How do you get a small protein to hold on to a patch of leucines, prolines and aromatic rings that has charged side chains and backbone polar groups mixed in? Covering the nonpolar parts pays, but any polar group that loses its water needs a new partner. That is the problem posed by our target, a PIN family toxin from a Chloroflexota toxin-antitoxin system.

Here is the target: MRAVIDTSVLVSGLISPRGAPAQVLARWLEGRFTLLYSPSVYAEYEDVLHRTWLHERFAGLSNPVEPYLEAIRTFGQLVTGHVDVAGAVRDPFDEAFLACALLGQAHYLVTVDRDLLVLGAFAGTRTVTPAQFLAETSHRDTESPSRE

And here is our starting minibinder, 70 residues long: MSEKEERFEKFKKKLEKQKEELIKLLEQPDDEDDEDREFLKGHLRFAIKMLGAVKKKLEKIEEEEKEEEE

Folding the sequences together gives this model.
Amino acid sequence: MRAVIDTSVLVSGLISPRGAPAQVLARWLEGRFTLLYSPSVYAEYEDVLHRTWLHERFAGLSNPVEPYLEAIRTFGQLVTGHVDVAGAVRDPFDEAFLACALLGQAHYLVTVDRDLLVLGAFAGTRTVTPAQFLAETSHRDTESPSRE
Amino acid sequence: MSEKEERFEKFKKKLEKQKEELIKLLEQPDDEDDEDREFLKGHLRFAIKMLGAVKKKLEKIEEEEKEEEE
């Protein structure tokens, strides 16, 4: 199963260890799904995380952000290519994530952006909140059907 | 040892250092700051998961390169 995660979800998961964004990241690091990223998506992650870590200096941590960036490069799946995301959104930020999802044939785009969420789906990719993603991907457990 | 293997070994060492730093911070008494401790515990949990994944990656790379070098 393949997913794209928008920047706000990634950052929220790293800064706030409670809640759905953090659980989405934990599942990724457990190998429960493939995180797709493009050069544009990675550049956005890098820019925001470097700004954030300077203001969130942890006493005793020498480099709290770089391991996450290297994890993306190491365990994420790079998506390359070019696709026009014609007419779906006007925000270039949203375009980069939608283009990444289309090029990588993502099953999910995990986001808190209302404009993306109201789409529900785009070209076979579902737009979901972190909480929706966790609920829907829990169904892969073999014991899930017992609760009818 | 290949350039790729050296990069992952360096990544592993960085994660081990971050894990140790997080453990030291959590051993210090900080009784009135539960949110900061939960924050540190969350990052420790992530560091442990990343270490597990890097170790698996290194095992696979070492297997492949060992066969090629011989």

The binder meets the target with two helices. Every structure and every change in binding you will meet is computed, and none has been confirmed by measurement. Each mutant is built on, and compared with, the best design so far, which I call the parent sequence.

L15D versus the parent sequence: far weaker predicted binding. L15, in the binder's first helix, only grazes target P67, yet with aspartate there the binder cannot be placed reliably. So light a contact hardly explains that. Perhaps a charge is costly in this spot, or the leucine supports the binder's own fold.

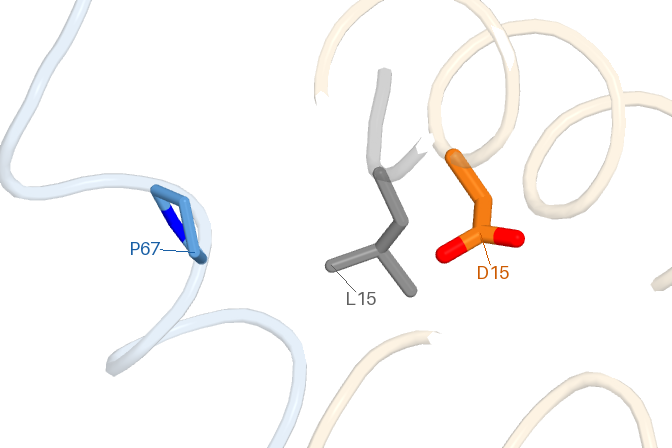
L15D beside target P67, with the old side chain in gray, the new one in orange and the target in blue. These views use one predicted model apiece and draw its polar contacts as dashes; a bond that most other predictions lack is treated as absent in the text.

Introduced into the binder, R7N+F11N gives a predicted affinity that is badly compromised. In the parent's first helix, F11 lies against target P67, E70, A71 and T74, while R7 sits near the like charge of target R73. The mutant has no trustworthy bound structure. I suspect the loss of the ring, but the two substitutions come together.

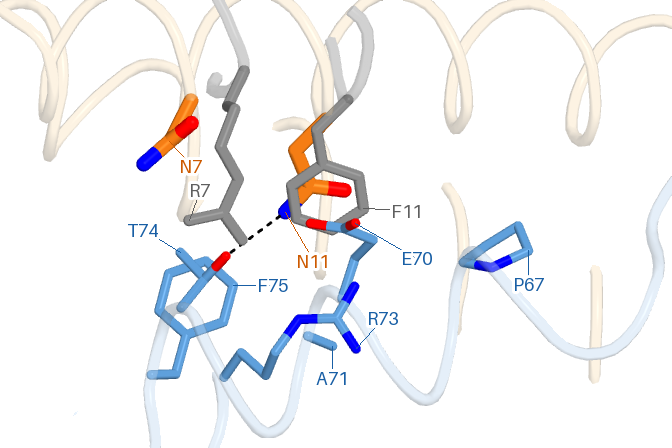
R7N+F11N, with target P67, E70, A71, R73, T74 and F75.

Honestly, the R7H mutant looks like a step backward in the prediction. Histidine removes the positive charge near target R73 and hydrogen-bonds to target T74, and binder K14 gains a salt bridge to target E70. All of that sounds favorable, so the contacts do not explain the result.

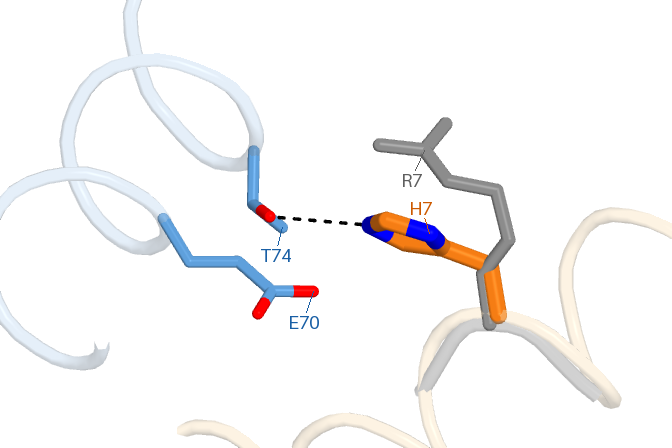
R7H near target E70 and T74, with the old binder overlaid on the new pose.

Under F46L, the interface is expected to become neither stronger nor weaker. F46, in the second helix, rests on target L14, A22, L25, L29 and Y68, whereas leucine just brushes L14, L29 and Y68. Apparently a smaller nonpolar group will do, however busy the ring looks. The parent keeps F46.

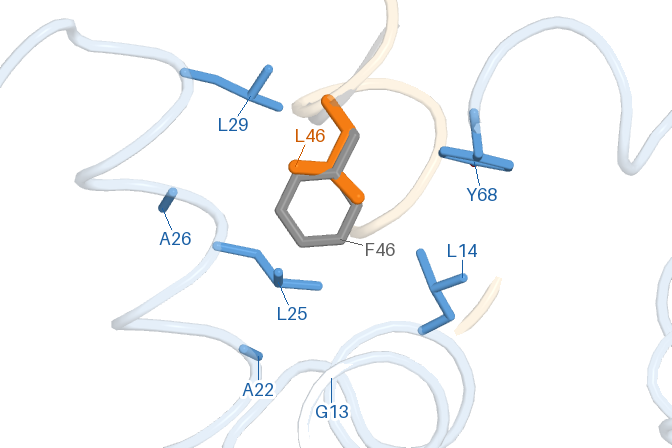
F46L among target L14, A22, L25, L29 and Y68.

L25R+F46L versus the parent sequence: weaker, as modelled. Binder L25, in the first helix, covers target G60 and L61, and arginine trades that for a hydrogen bond to the backbone of target A59. Binder L46 leans on target Y68, and binder V54 leaves target F75. Since F46L alone is tolerated, the cost probably comes from L25R or from the pairing.

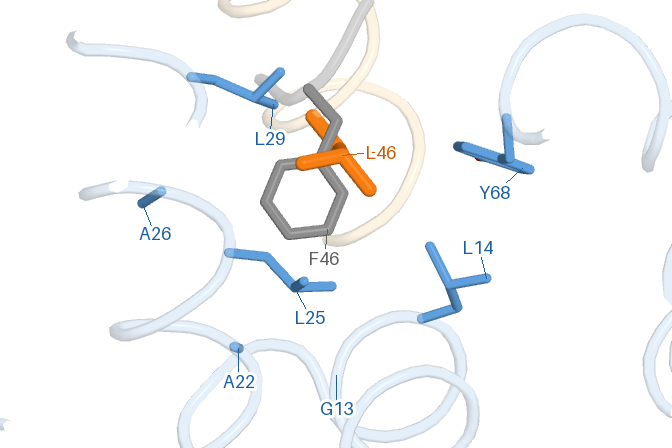
The F46L substitution of L25R+F46L, with target L14, L29 and Y68.

With F11Y in the binder, the computed affinity is compromised. Tyrosine keeps target P67, E70 and A71 and adds a hydrogen bond to the P67 backbone, but gives up T74. Elsewhere, binder L25 loses target G60, and binder M50 moves from target Y68 to F75. Accommodating the hydroxyl may cost more than its bond returns.

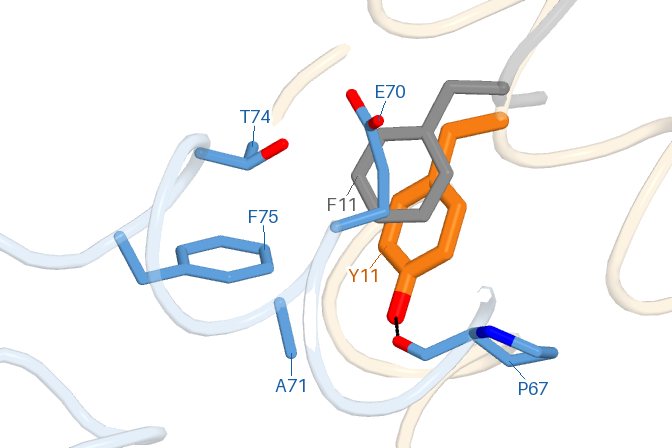
F11Y against target P67, E70, A71, T74 and F75.

The F11M mutant, frankly, looks like a predicted step backward. Methionine holds target E70 and T74 but lets go of P67 and A71, and binder H43 loses both its packing and its backbone hydrogen bond with target L14. Being nonpolar seems insufficient here; the flat shape of phenylalanine probably matters.

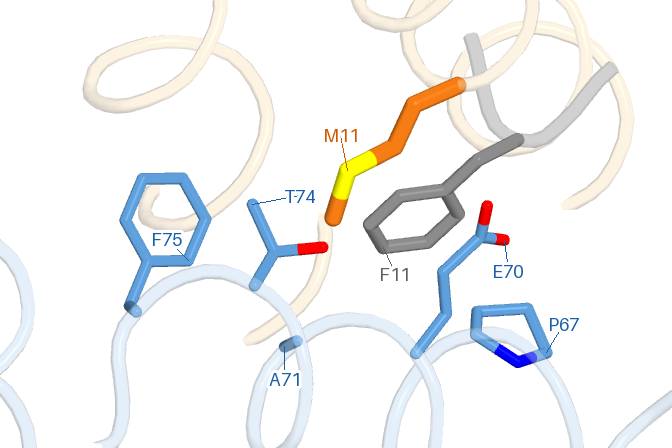
F11M against target P67, E70, A71, T74 and F75.

Under M50L, the modelled interface ends up about as strong as before. This second-helix position keeps target L29 and exchanges Y68 for A71 and F75. Binder K14 gains a salt bridge to target E70, and binder Q18 a hydrogen bond to target Y68. It looks like an even trade, and M50 stays.

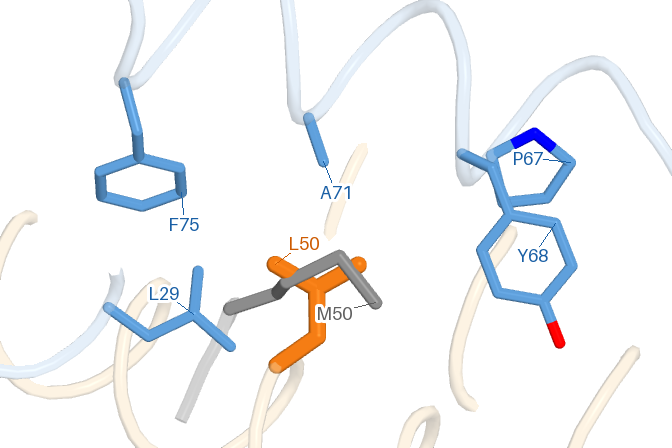
M50L among target L29, Y68, A71 and F75.

F8S versus the parent sequence: equivalent predicted binding. F8, in the first helix, touches target T74, and serine finds no lasting partner. Binder K57 picks up T74, perhaps compensating, while binder H43 loses its hydrogen bond to the backbone of target L14. This ring appears dispensable, though the substitution is not carried forward.

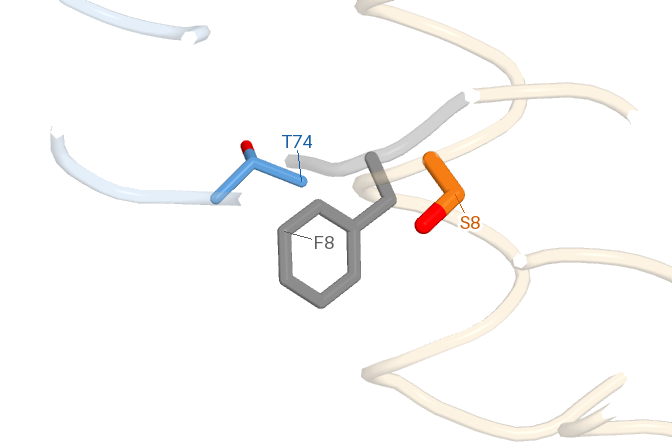
F8S beside target T74.

Put F8R+F39N into the binder, and the predicted affinity falls. F8 had target T74, and F39, in the second helix, had target I15 and F58; neither replacement holds a contact. The binder shifts, its K14, Q18 and L22 finding new partners while its E21, L25 and H43 lose contacts with target S62, G60 and Y68, respectively. The tolerance of F8S points toward F39N, but arginine at position 8 could carry its own cost.

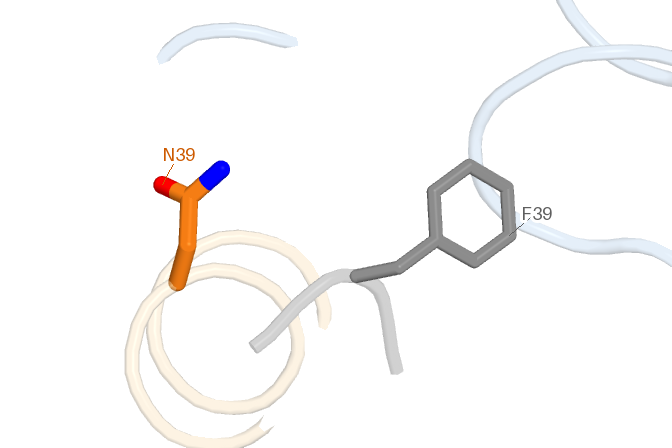
The F39N substitution of F8R+F39N, with the old binder overlaid on the new pose and no target residue near enough to draw.

Honestly, the F11M+K17M mutant looks like a long step backward in the calculation. M11 reaches target E70, A71, T74 and F75 but misses P67, and binder H43 again loses its bond to the target L14 backbone. K17, in the first helix, only skims target S62, and M17 has no stable contact. The drop exceeds that of F11M alone, suggesting that K17M adds a penalty these contacts do not explain.

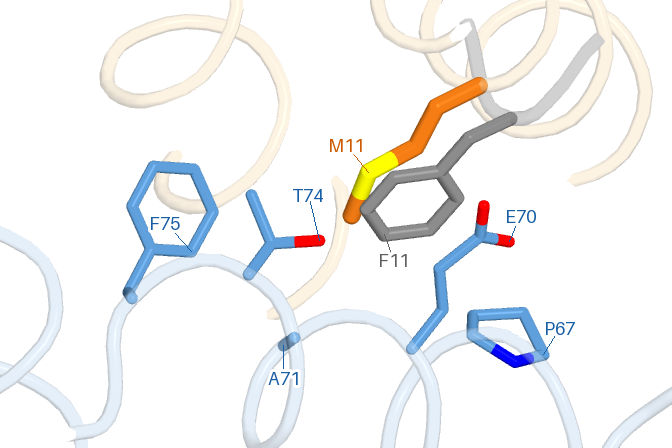
The F11M substitution of F11M+K17M, with target P67, E70, A71, T74 and F75.

Under G42Y, the interface is predicted to become stronger. Glycine, in the second helix, scarcely reaches target P17. Tyrosine settles against target G13, L14, P17 and A22 and hydrogen-bonds to the G13 backbone, while some contacts elsewhere rearrange. It plausibly fills vacant space and satisfies a backbone polar group at once, and replacing glycine may also steady the helix. G42Y joins the parent sequence.

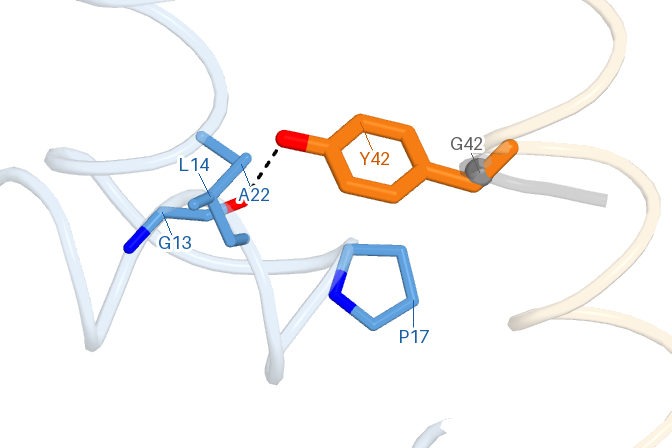
G42Y among target G13, L14, P17 and A22.

Q18F versus this new parent sequence: equivalent, by computation. Glutamine, in the first helix, touches target P67. Phenylalanine spreads over target L61, P64, P67 and Y68, and binder K14 gains a salt bridge to target E70. The added contact brings no evident benefit, so we keep Q18.

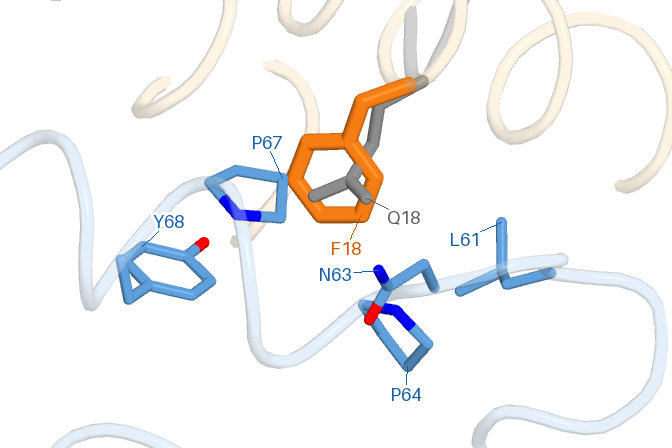
Q18F among target L61, N63, P64, P67 and Y68.

Introduced into the binder, K14M+A53R gives an improved predicted affinity. In the first helix, M14 gives up lysine's salt bridge to target E66 but still lies against that residue and adds target P67. In the second, R53 keeps alanine's contact with target F75, adds target L29, and hydrogen-bonds to the backbone of target W28 and L29. Arginine suits such a spot, with a nonpolar stem and a tip that donates to carbonyls. We cannot divide the credit, and both substitutions enter the parent sequence.

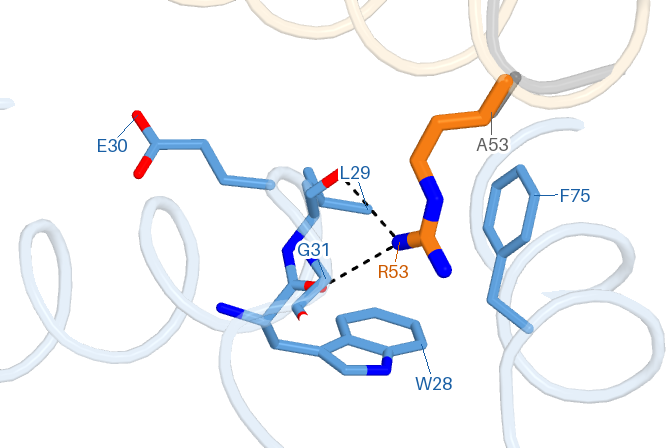
The A53R substitution of K14M+A53R, with target W28, L29, E30, G31 and F75.

The K49F mutant honestly looks like a wash in the prediction. K49, in the second helix, lies along target E30 and forms a salt bridge with it; phenylalanine keeps only the packing. The ion pair may be worth little, as is common where water competes. The parent retains K49.

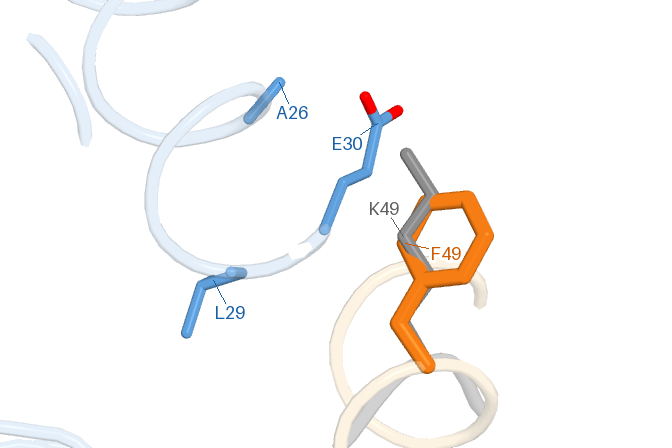
K49F near target A26, L29 and E30.

Under R7K, we expect an interface that is neither stronger nor weaker. In the current parent, R7 forms a salt bridge with target E70 and a hydrogen bond to the backbone of target R73. Lysine only brushes target E70, R73 and T74, and binder K57 slips off T74. Those interactions seem to add little overall. R7 stays.

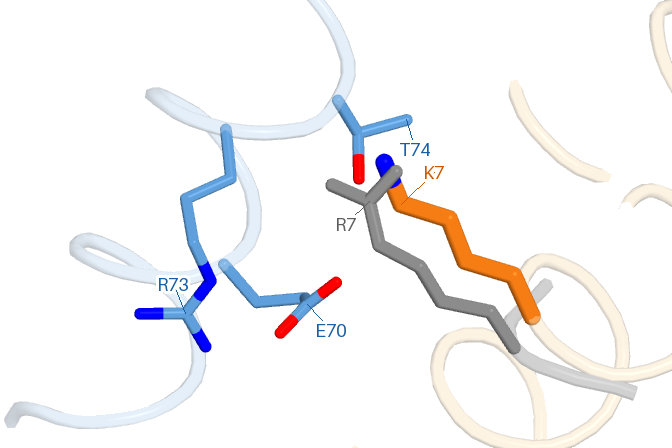
R7K near target E70, R73 and T74.

L25A+M50P versus the parent sequence: far weaker in the model. Alanine at binder position 25 no longer reaches target G60 and L61, and proline at 50 keeps target L29 and F75 but loses Y68. Proline also lacks the amide hydrogen that a helix relies on. Lost packing, a distorted second helix or both could be responsible.

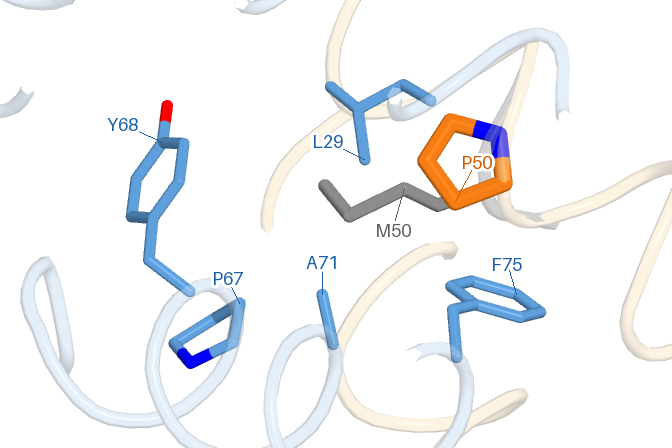
The M50P substitution of L25A+M50P, with target L29, Y68, A71 and F75.

With R7G in the binder, predicted affinity is conserved. Glycine abandons arginine's bonds to target E70 and R73, and binder K57 again leaves target T74. In this parent, then, position 7 appears to need no side chain, although histidine was unfavorable in the starting design. The parent sequence is unchanged.

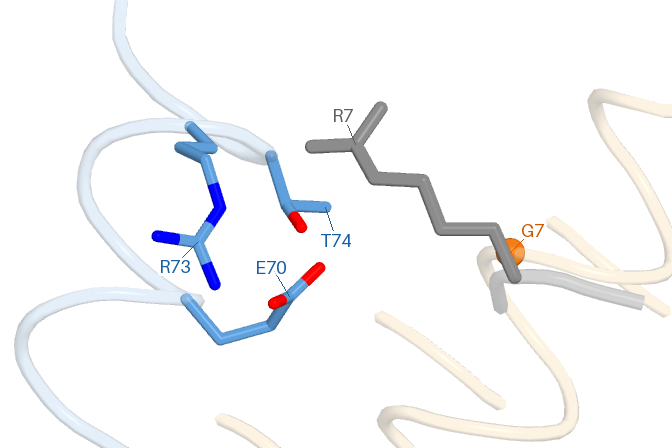
R7G near target E70, R73 and T74.

The best design overall is therefore K14M+G42Y+A53R. It is predicted to bind far better than the start, and its interface is modelled with confidence.

Here is its sequence: MSEKEERFEKFKKMLEKQKEELIKLLEQPDDEDDEDREFLKYHLRFAIKMLGRVKKKLEKIEEEEKEEEE

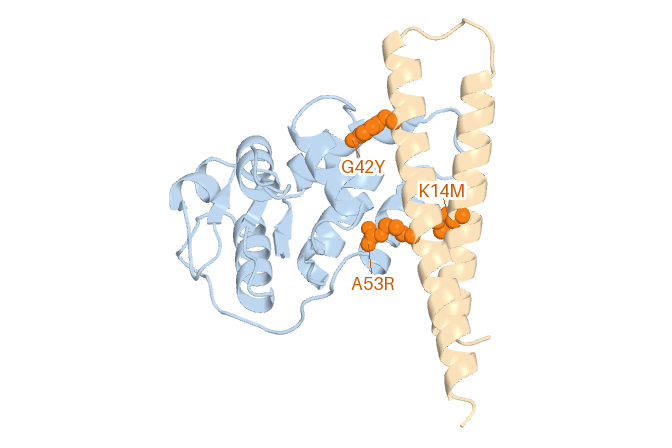
The final complex, with the target in pale blue, the binder in pale orange and the side chains of K14M+G42Y+A53R as orange spheres.

So what does this target want? On the binder's first helix, the predictions favor phenylalanine at 11, lying across the target helix from P67 to F75, and probably leucine at 25, over target G60 and L61. On the second, they favor tyrosine at 42, which combines packing with a bond to the target G13 backbone. Methionine at 14 and arginine at 53 are favored as a pair. Position 50 accepts methionine or leucine against target L29. Binder F39 and H43 also appear to carry the interface, around target L14, I15, F58 and Y68, though neither is tested alone.

There is more freedom at binder positions 8, 18, 46 and 49, and at 7 in the final design, so a visible contact is not necessarily an important one. The predictions advise against aspartate at 15 and against replacing F11, even with tyrosine or methionine. On the less direct evidence of paired substitutions, they also discourage methionine at 17, removing the binder's nonpolar side chains at 25 or 39, and putting proline into the helix at 50.